User: How does this nanobody sit on its target, a DUF771 domain-containing protein from Staphylococcaceae?
Target: MSEKTWWGMNDLIAHTGKGRKWLKENVLEVPRYKQEIQEFSHYAENNNDRYVFVGSKMKKFLEDNFSRIMNNK
Starting nanobody: QVQLQESGGGLVQAGGSLRLSCAASGTFYRVYFKGWYRQAPGKERELVAGIFSKGNTIYADSVKGRFTISRDNAKNTVYLQMNSLKPEDTAVYYCAVLATLSASEPDPSLYWGQGTQVTVSS

Here is the predicted structure of the unmutated complex.
Amino acid sequence: MSEKTWWGMNDLIAHTGKGRKWLKENVLEVPRYKQEIQEFSHYAENNNDRYVFVGSKMKKFLEDNFSRIMNNK
Amino acid sequence: QVQLQESGGGLVQAGGSLRLSCAASGTFYRVYFKGWYRQAPGKERELVAGIFSKGNTIYADSVKGRFTISRDNAKNTVYLQMNSLKPEDTAVYYCAVLATLSASEPDPSLYWGQGTQVTVSS
Repeated sequence: MSEKTWWGMNDLIAHTGKGRKWLKENVLEVPRYKQEIQEFSHYAENNNDRYVFVGSKMKKFLEDNFSRIMNNK
Repeated sequence: QVQLQESGGGLVQAGGSLRLSCAASGTFYRVYFKGWYRQAPGKERELVAGIFSKGNTIYADSVKGRFTISRDNAKNTVYLQMNSLKPEDTAVYYCAVLATLSASEPDPSLYWGQGTQVTVSS
């Protein structure tokens, strides 16, 4: 019901059912996706930094790109 | 330990302008995002505008071209310039900061101000 205003990596993992490495390799660091995601997020720069995303926008991004991400090539 | 205080709200006629300010009464260790949310009676709180630590900005579609977010890091303040105001912009406006308070805090938290009323009369 209530959506989180801000998502971190754990929220992304929970929403997709995919692990951190998979998400980085197949979503977050794919150039065409990164260009869009960076507009509503902060990418972690080091181990003491965190990914944060506007929750509603990240959810919509995933919904709009679901087939492409899952069939990725 | 850290408090956010909004100012600049009030009553204004449609087509008018207001500038909201939000000042912090302490220091955050790492700031990820500063922004403004609003809540009209009977509606959910919604993001209006924000600025990420790297400077990229985001706006709700309903305010694009009319509202401008800015910050003054020296004053620890974020501003929302609101032009061409409409009655639909009537709401309580809340300052929000996504941040950590110390180097030992692993994940940021969302901190809220108490809100400032903006009323736009037709």

Expert: All structures and binding effects here are computed, not measured. Numbering is sequential along each chain. In CDR1, Tyr32 lies against target His42, Arg50 and Val52, while Arg30 pairs with target Asp49. In CDR2, Phe52 covers target Trp6, Phe40 and Ser41, and Lys54 pairs with target Glu45. CDR3 reaches target Trp6 and Arg50, and framework residues add contacts.

User: Is the Y32K variant a tighter or looser binder?

Expert: Much looser, by prediction. Besides packing, Tyr32 hydrogen-bonds to target Asp49 and the Arg50 backbone. Lysine yields no reliable pose, perhaps because a flexible cation cannot replace that ring.

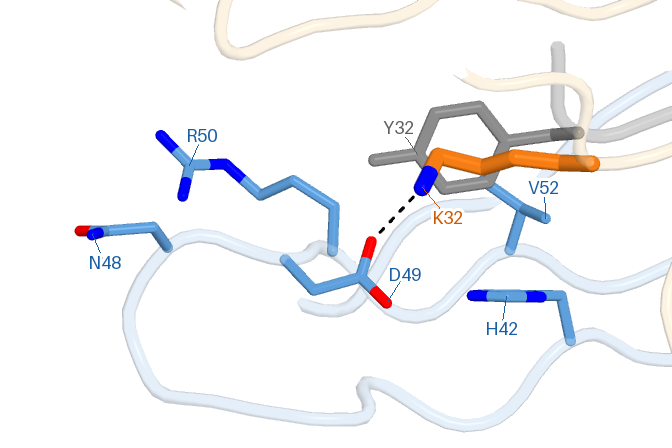
Y32K, with the old side chain gray, the new one orange, and target residues including His42, Asp49 and Arg50 blue. Dashes in these pictures mark polar contacts in a single prediction; the discussion ignores those that don't recur across predictions.

User: Does binding get worse or better with Y32W/K54T?

Expert: Worse, the predictions say. Tryptophan keeps the packing and the bond to target Asp49, but loses the bond to the Arg50 backbone. Threonine gives up the salt bridge to target Glu45. Either substitution could be responsible.

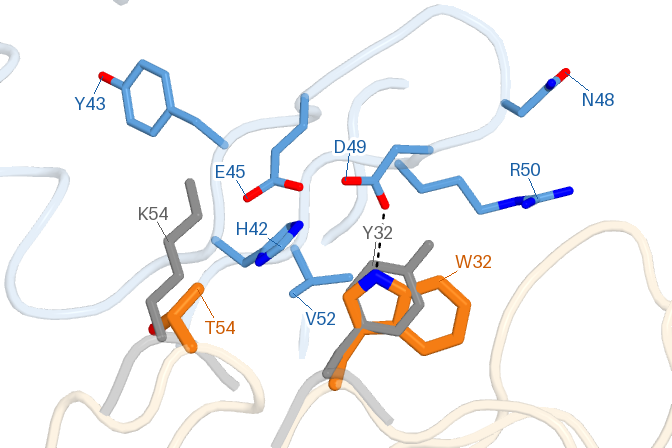
Y32W/K54T with target His42, Glu45, Asp49 and Arg50.

User: Does F33L/T100L improve complementarity?

Expert: Yes, predicted binding improves, making this the running best. Leu33 in CDR1 rests on target Trp6, as phenylalanine did. In CDR3, Thr100 had no lasting contact, whereas Leu100 packs against target Arg50. Binder Arg30 also gains target His42 and Glu45, though some packing elsewhere goes. The two substitutions' shares cannot be separated.

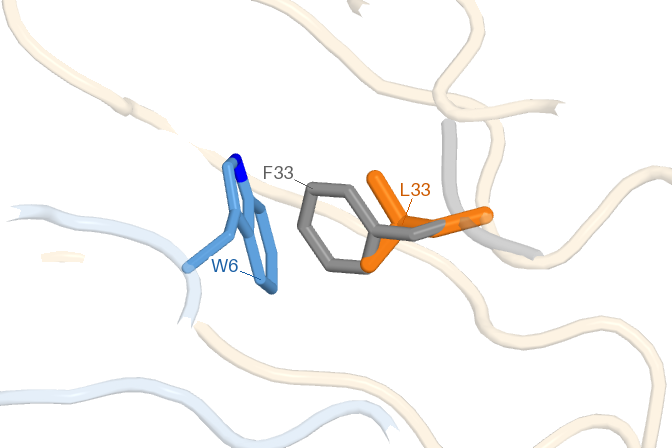
F33L beside target Trp6.

User: Does L100K weaken or strengthen the association?

Expert: It weakens it in the model. Leucine's contact with target Arg50 disappears, and lysine only grazes target Asn48. A positive charge plausibly sits poorly beside arginine.

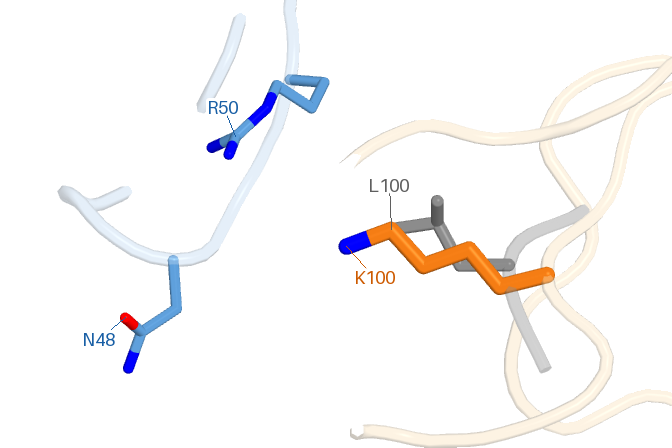
L100K with target Asn48 and Arg50.

User: What happens to binding with L98Y/L100M?

Expert: Predicted binding decreases sharply. In CDR3, Tyr98 keeps leucine's contact with target Trp6 and adds Val52, while Met100 still meets target Arg50. Binder Arg30 loses its salt bridge to target Glu45, but the contacts hardly explain so large a drop.

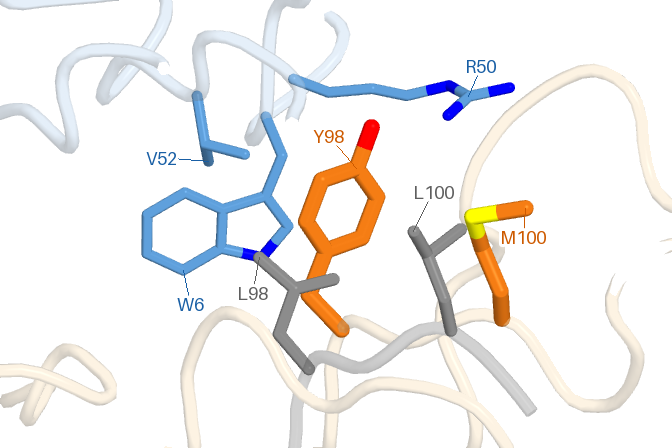
L98Y/L100M with target Trp6, Arg50 and Val52.

User: Relative to the running best, is Y32R/S53K tighter or looser?

Expert: Far looser, as modelled, with no dependable pose. Ser53 in CDR2 only brushed target His42, while Tyr32 made extensive contacts. Losing the ring is the likelier cause, given Y32K, though Lys53 may contribute.

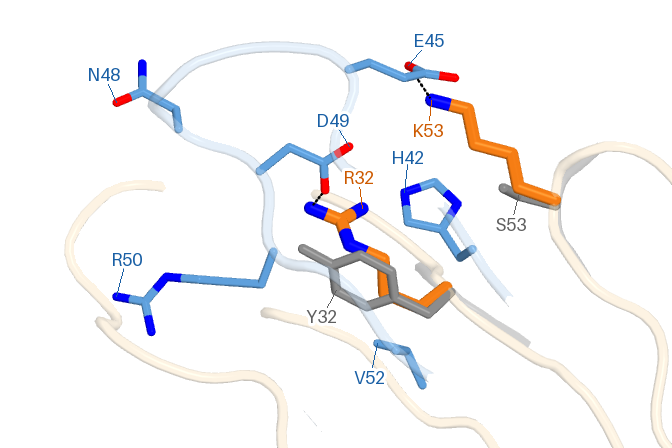
Y32R/S53K with target His42, Glu45, Asp49 and Arg50.

User: Is binding worse or better with Y32R/S53H?

Expert: Much worse, according to the prediction. Again no convincing pose emerges. The shared arginine is the natural suspect, placing positive charge where tyrosine lay against target Arg50, but neither variant isolates it.

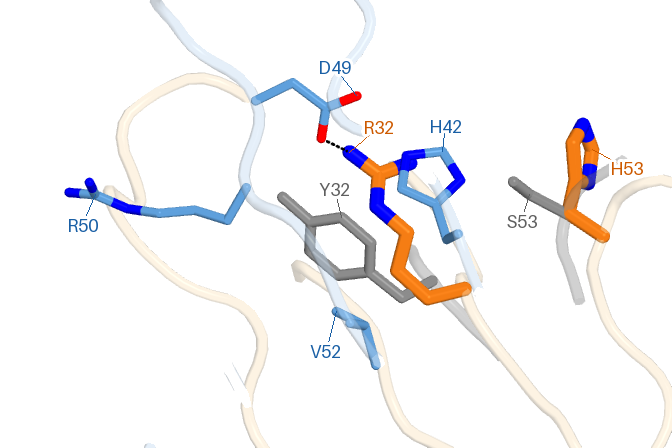
Y32R/S53H with target His42, Asp49, Arg50 and Val52.

User: Does N56D/P106N improve the fit?

Expert: No, computed binding worsens greatly, and the pose is uncertain. Asn56 in CDR2 was hydrogen-bonding to the backbone of target Gln38, Glu39 and Ser41, and the Pro106 backbone in CDR3 to target Arg50. Aspartate lacks asparagine's donor group, and removing proline may loosen the loop; either could matter.

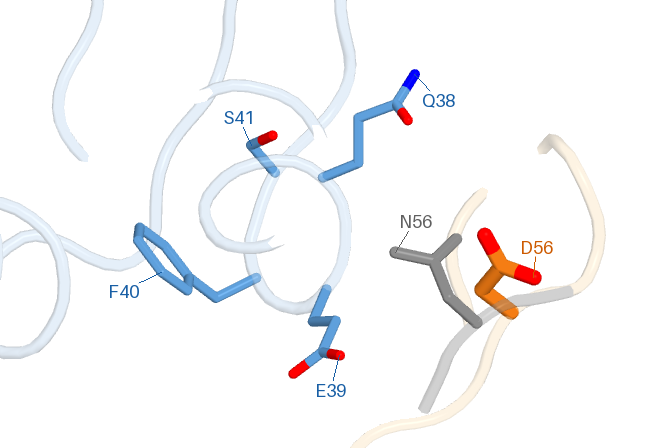
N56D with target Gln38, Glu39, Phe40 and Ser41.

User: Does F52I/P106E weaken or strengthen the association?

Expert: It is predicted to weaken it greatly. Phe52 spanned target Trp6, Phe40, Ser41 and His42; isoleucine reaches only Phe40. Glu106 preserves the backbone bond to target Arg50, so suspicion falls on the missing ring, without proof.

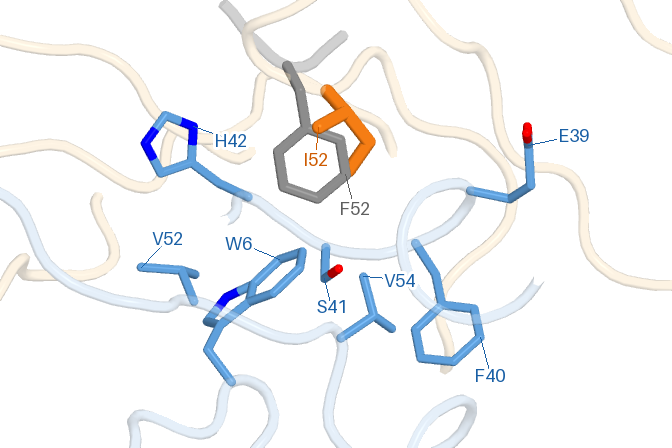
F52I with target Trp6, Phe40, Ser41 and His42.

User: And if F52Y is introduced?

Expert: Expected binding falls steeply. Tyrosine adds only a hydroxyl, yet no trustworthy pose remains. The site around target Trp6 and Phe40 may lack room or a partner for that polar group.

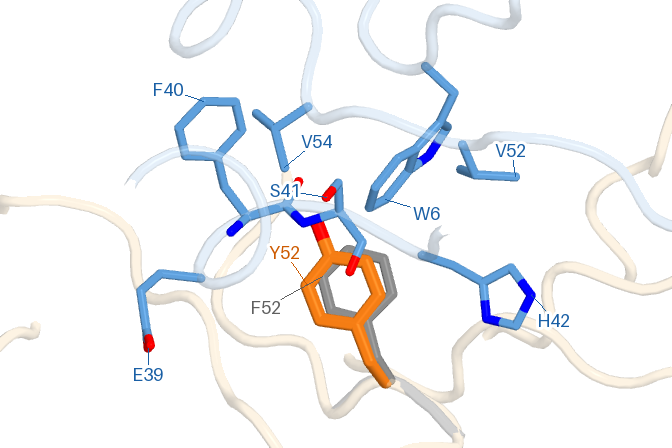
F52Y laid onto the earlier design's pose, with target Trp6, Phe40, Ser41 and His42.

User: Is the R30K/P108F variant tighter or looser?

Expert: Tighter in the model, so it becomes the running best. Lys30 retains the salt bridges to target Glu45 and Asp49 but drops arginine's hydrogen bond to His42. In CDR3, Pro108 scarcely reached target Val52, whereas phenylalanine packs against Gly8 and Val52. That added packing may explain the gain, though neither substitution appears alone.

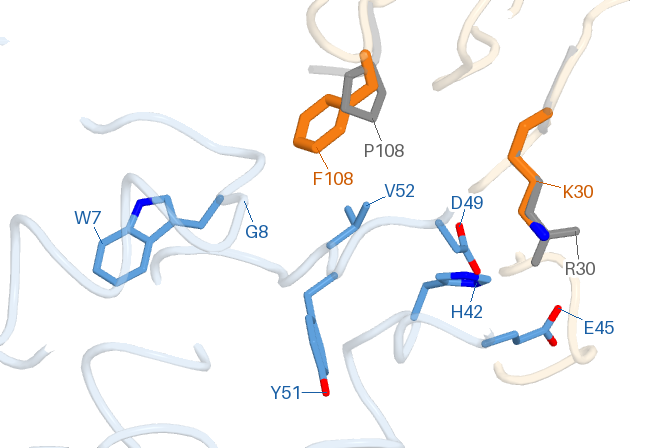
R30K/P108F with target Gly8, Glu45, Asp49 and Val52.

User: Does binding get worse or better with S53P/L100V?

Expert: Worse, by prediction. In the running best, Ser53 hydrogen-bonds to target His42, which proline merely brushes. Valine, shorter than leucine, hardly reaches target Arg50. Both losses could count.

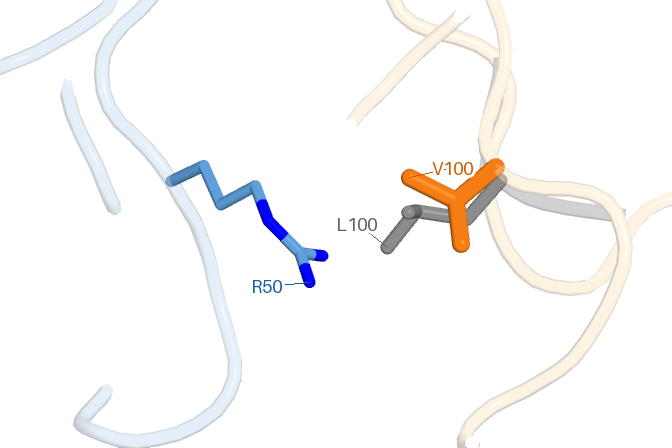
L100V beside target Arg50.

User: Does K54Q improve complementarity?

Expert: Yes, modelled binding improves, and this is the new running best. Lys54 was by now only packing against target Glu45. Glutamine hydrogen-bonds to Glu45 and the target's Tyr43 backbone, and lies against His42. Its amide seems to suit this polar patch, although binder Ser53 loses its bond to His42.

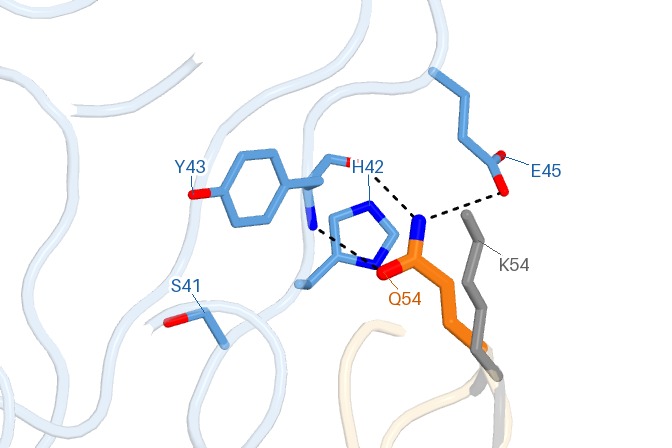
K54Q with target His42, Tyr43 and Glu45.

User: Does Y32D weaken or strengthen the association?

Expert: It weakens it greatly, as computed. Aspartate contacts and hydrogen-bonds to target His42, but abandons Asp49, Arg50 and Val52. Binder Lys30 also loses target Glu45. With both charges faring badly here, the ring's broad surface appears to be what matters.

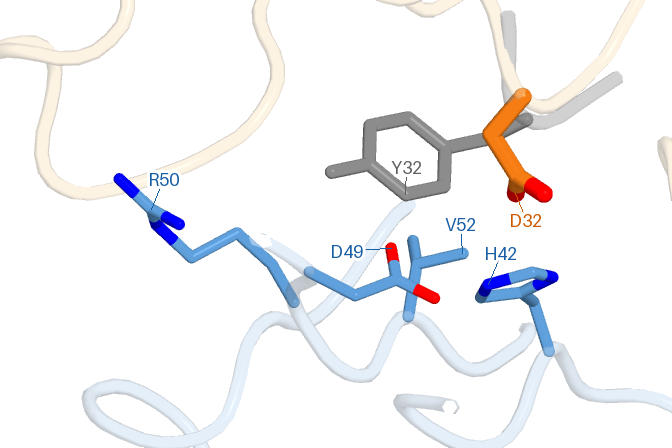
Y32D with target His42, Asp49, Arg50 and Val52.

User: What does F52L do to binding?

Expert: Predicted binding decreases sharply. Leucine holds target Phe40 and Ser41 but loses Trp6 and His42, and binder Asn56 and Ile58 each shed a contact. Hydrophobicity alone seems insufficient without phenylalanine's reach and flat shape.

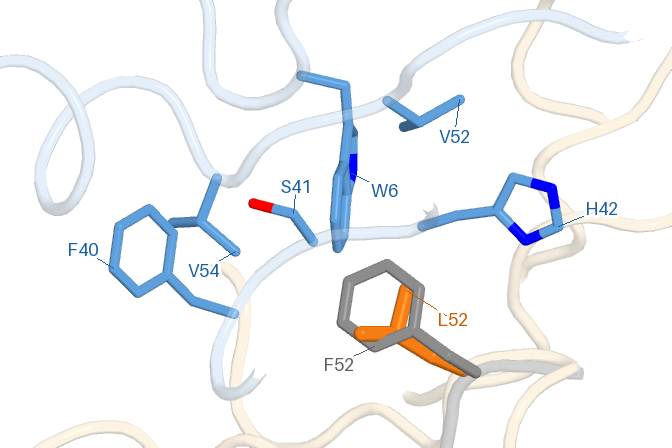
F52L with target Trp6, Phe40, Ser41 and His42.

User: Relative to the running best, is L110D tighter or looser?

Expert: Far looser, the model indicates. This CDR3 position still touches target Trp6, but binder Ile58 and Phe108 lose their contacts with that residue. Pressing a carboxylate against a largely nonpolar ring probably costs hydration with little return.

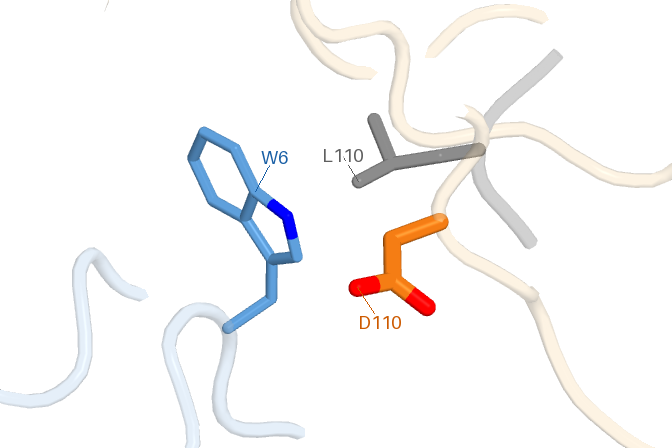
L110D beside target Trp6.

User: Which design comes out best overall?

Expert: The one carrying R30K/F33L/K54Q/T100L/P108F, predicted to bind far better than the start, with a confidently modelled interface.
Final nanobody: QVQLQESGGGLVQAGGSLRLSCAASGTFYKVYLKGWYRQAPGKERELVAGIFSQGNTIYADSVKGRFTISRDNAKNTVYLQMNSLKPEDTAVYYCAVLALLSASEPDFSLYWGQGTQVTVSS

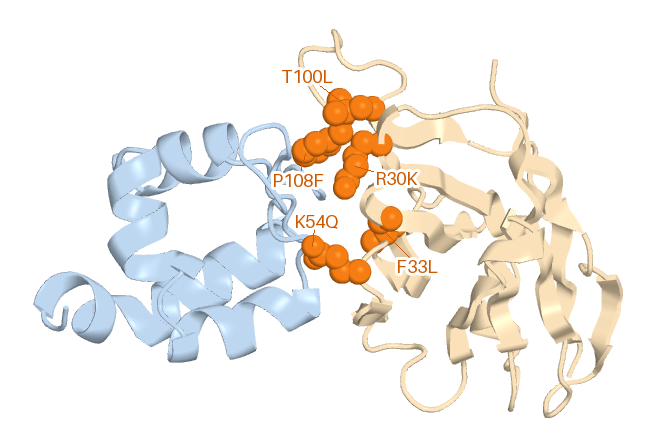
The final complex, with the target pale blue, the binder pale orange and side chains that differ from the start as orange spheres.

User: What does this target want from a binder?

Expert: The predictions favor nonpolar cover for target Trp6, supplied by binder Leu33, Leu47, Phe52, Ile58, Leu98, Phe108 and Leu110. Two binder rings appear central: Phe52, spanning target Trp6 to His42, and Tyr32, lying across target His42, Arg50 and Val52. Leucine at binder position 100 suits target Arg50.

Among polar contacts, they favor glutamine at binder position 54, beside target Tyr43 and Glu45. The best design also keeps a positive side chain at 30 for target Glu45 and Asp49, plus Asn56 and Pro106, though none of these is examined alone.

On the binder, they argue against charge at 32, lysine at 100, aspartate at 110, and either an aliphatic side chain or an added hydroxyl at 52.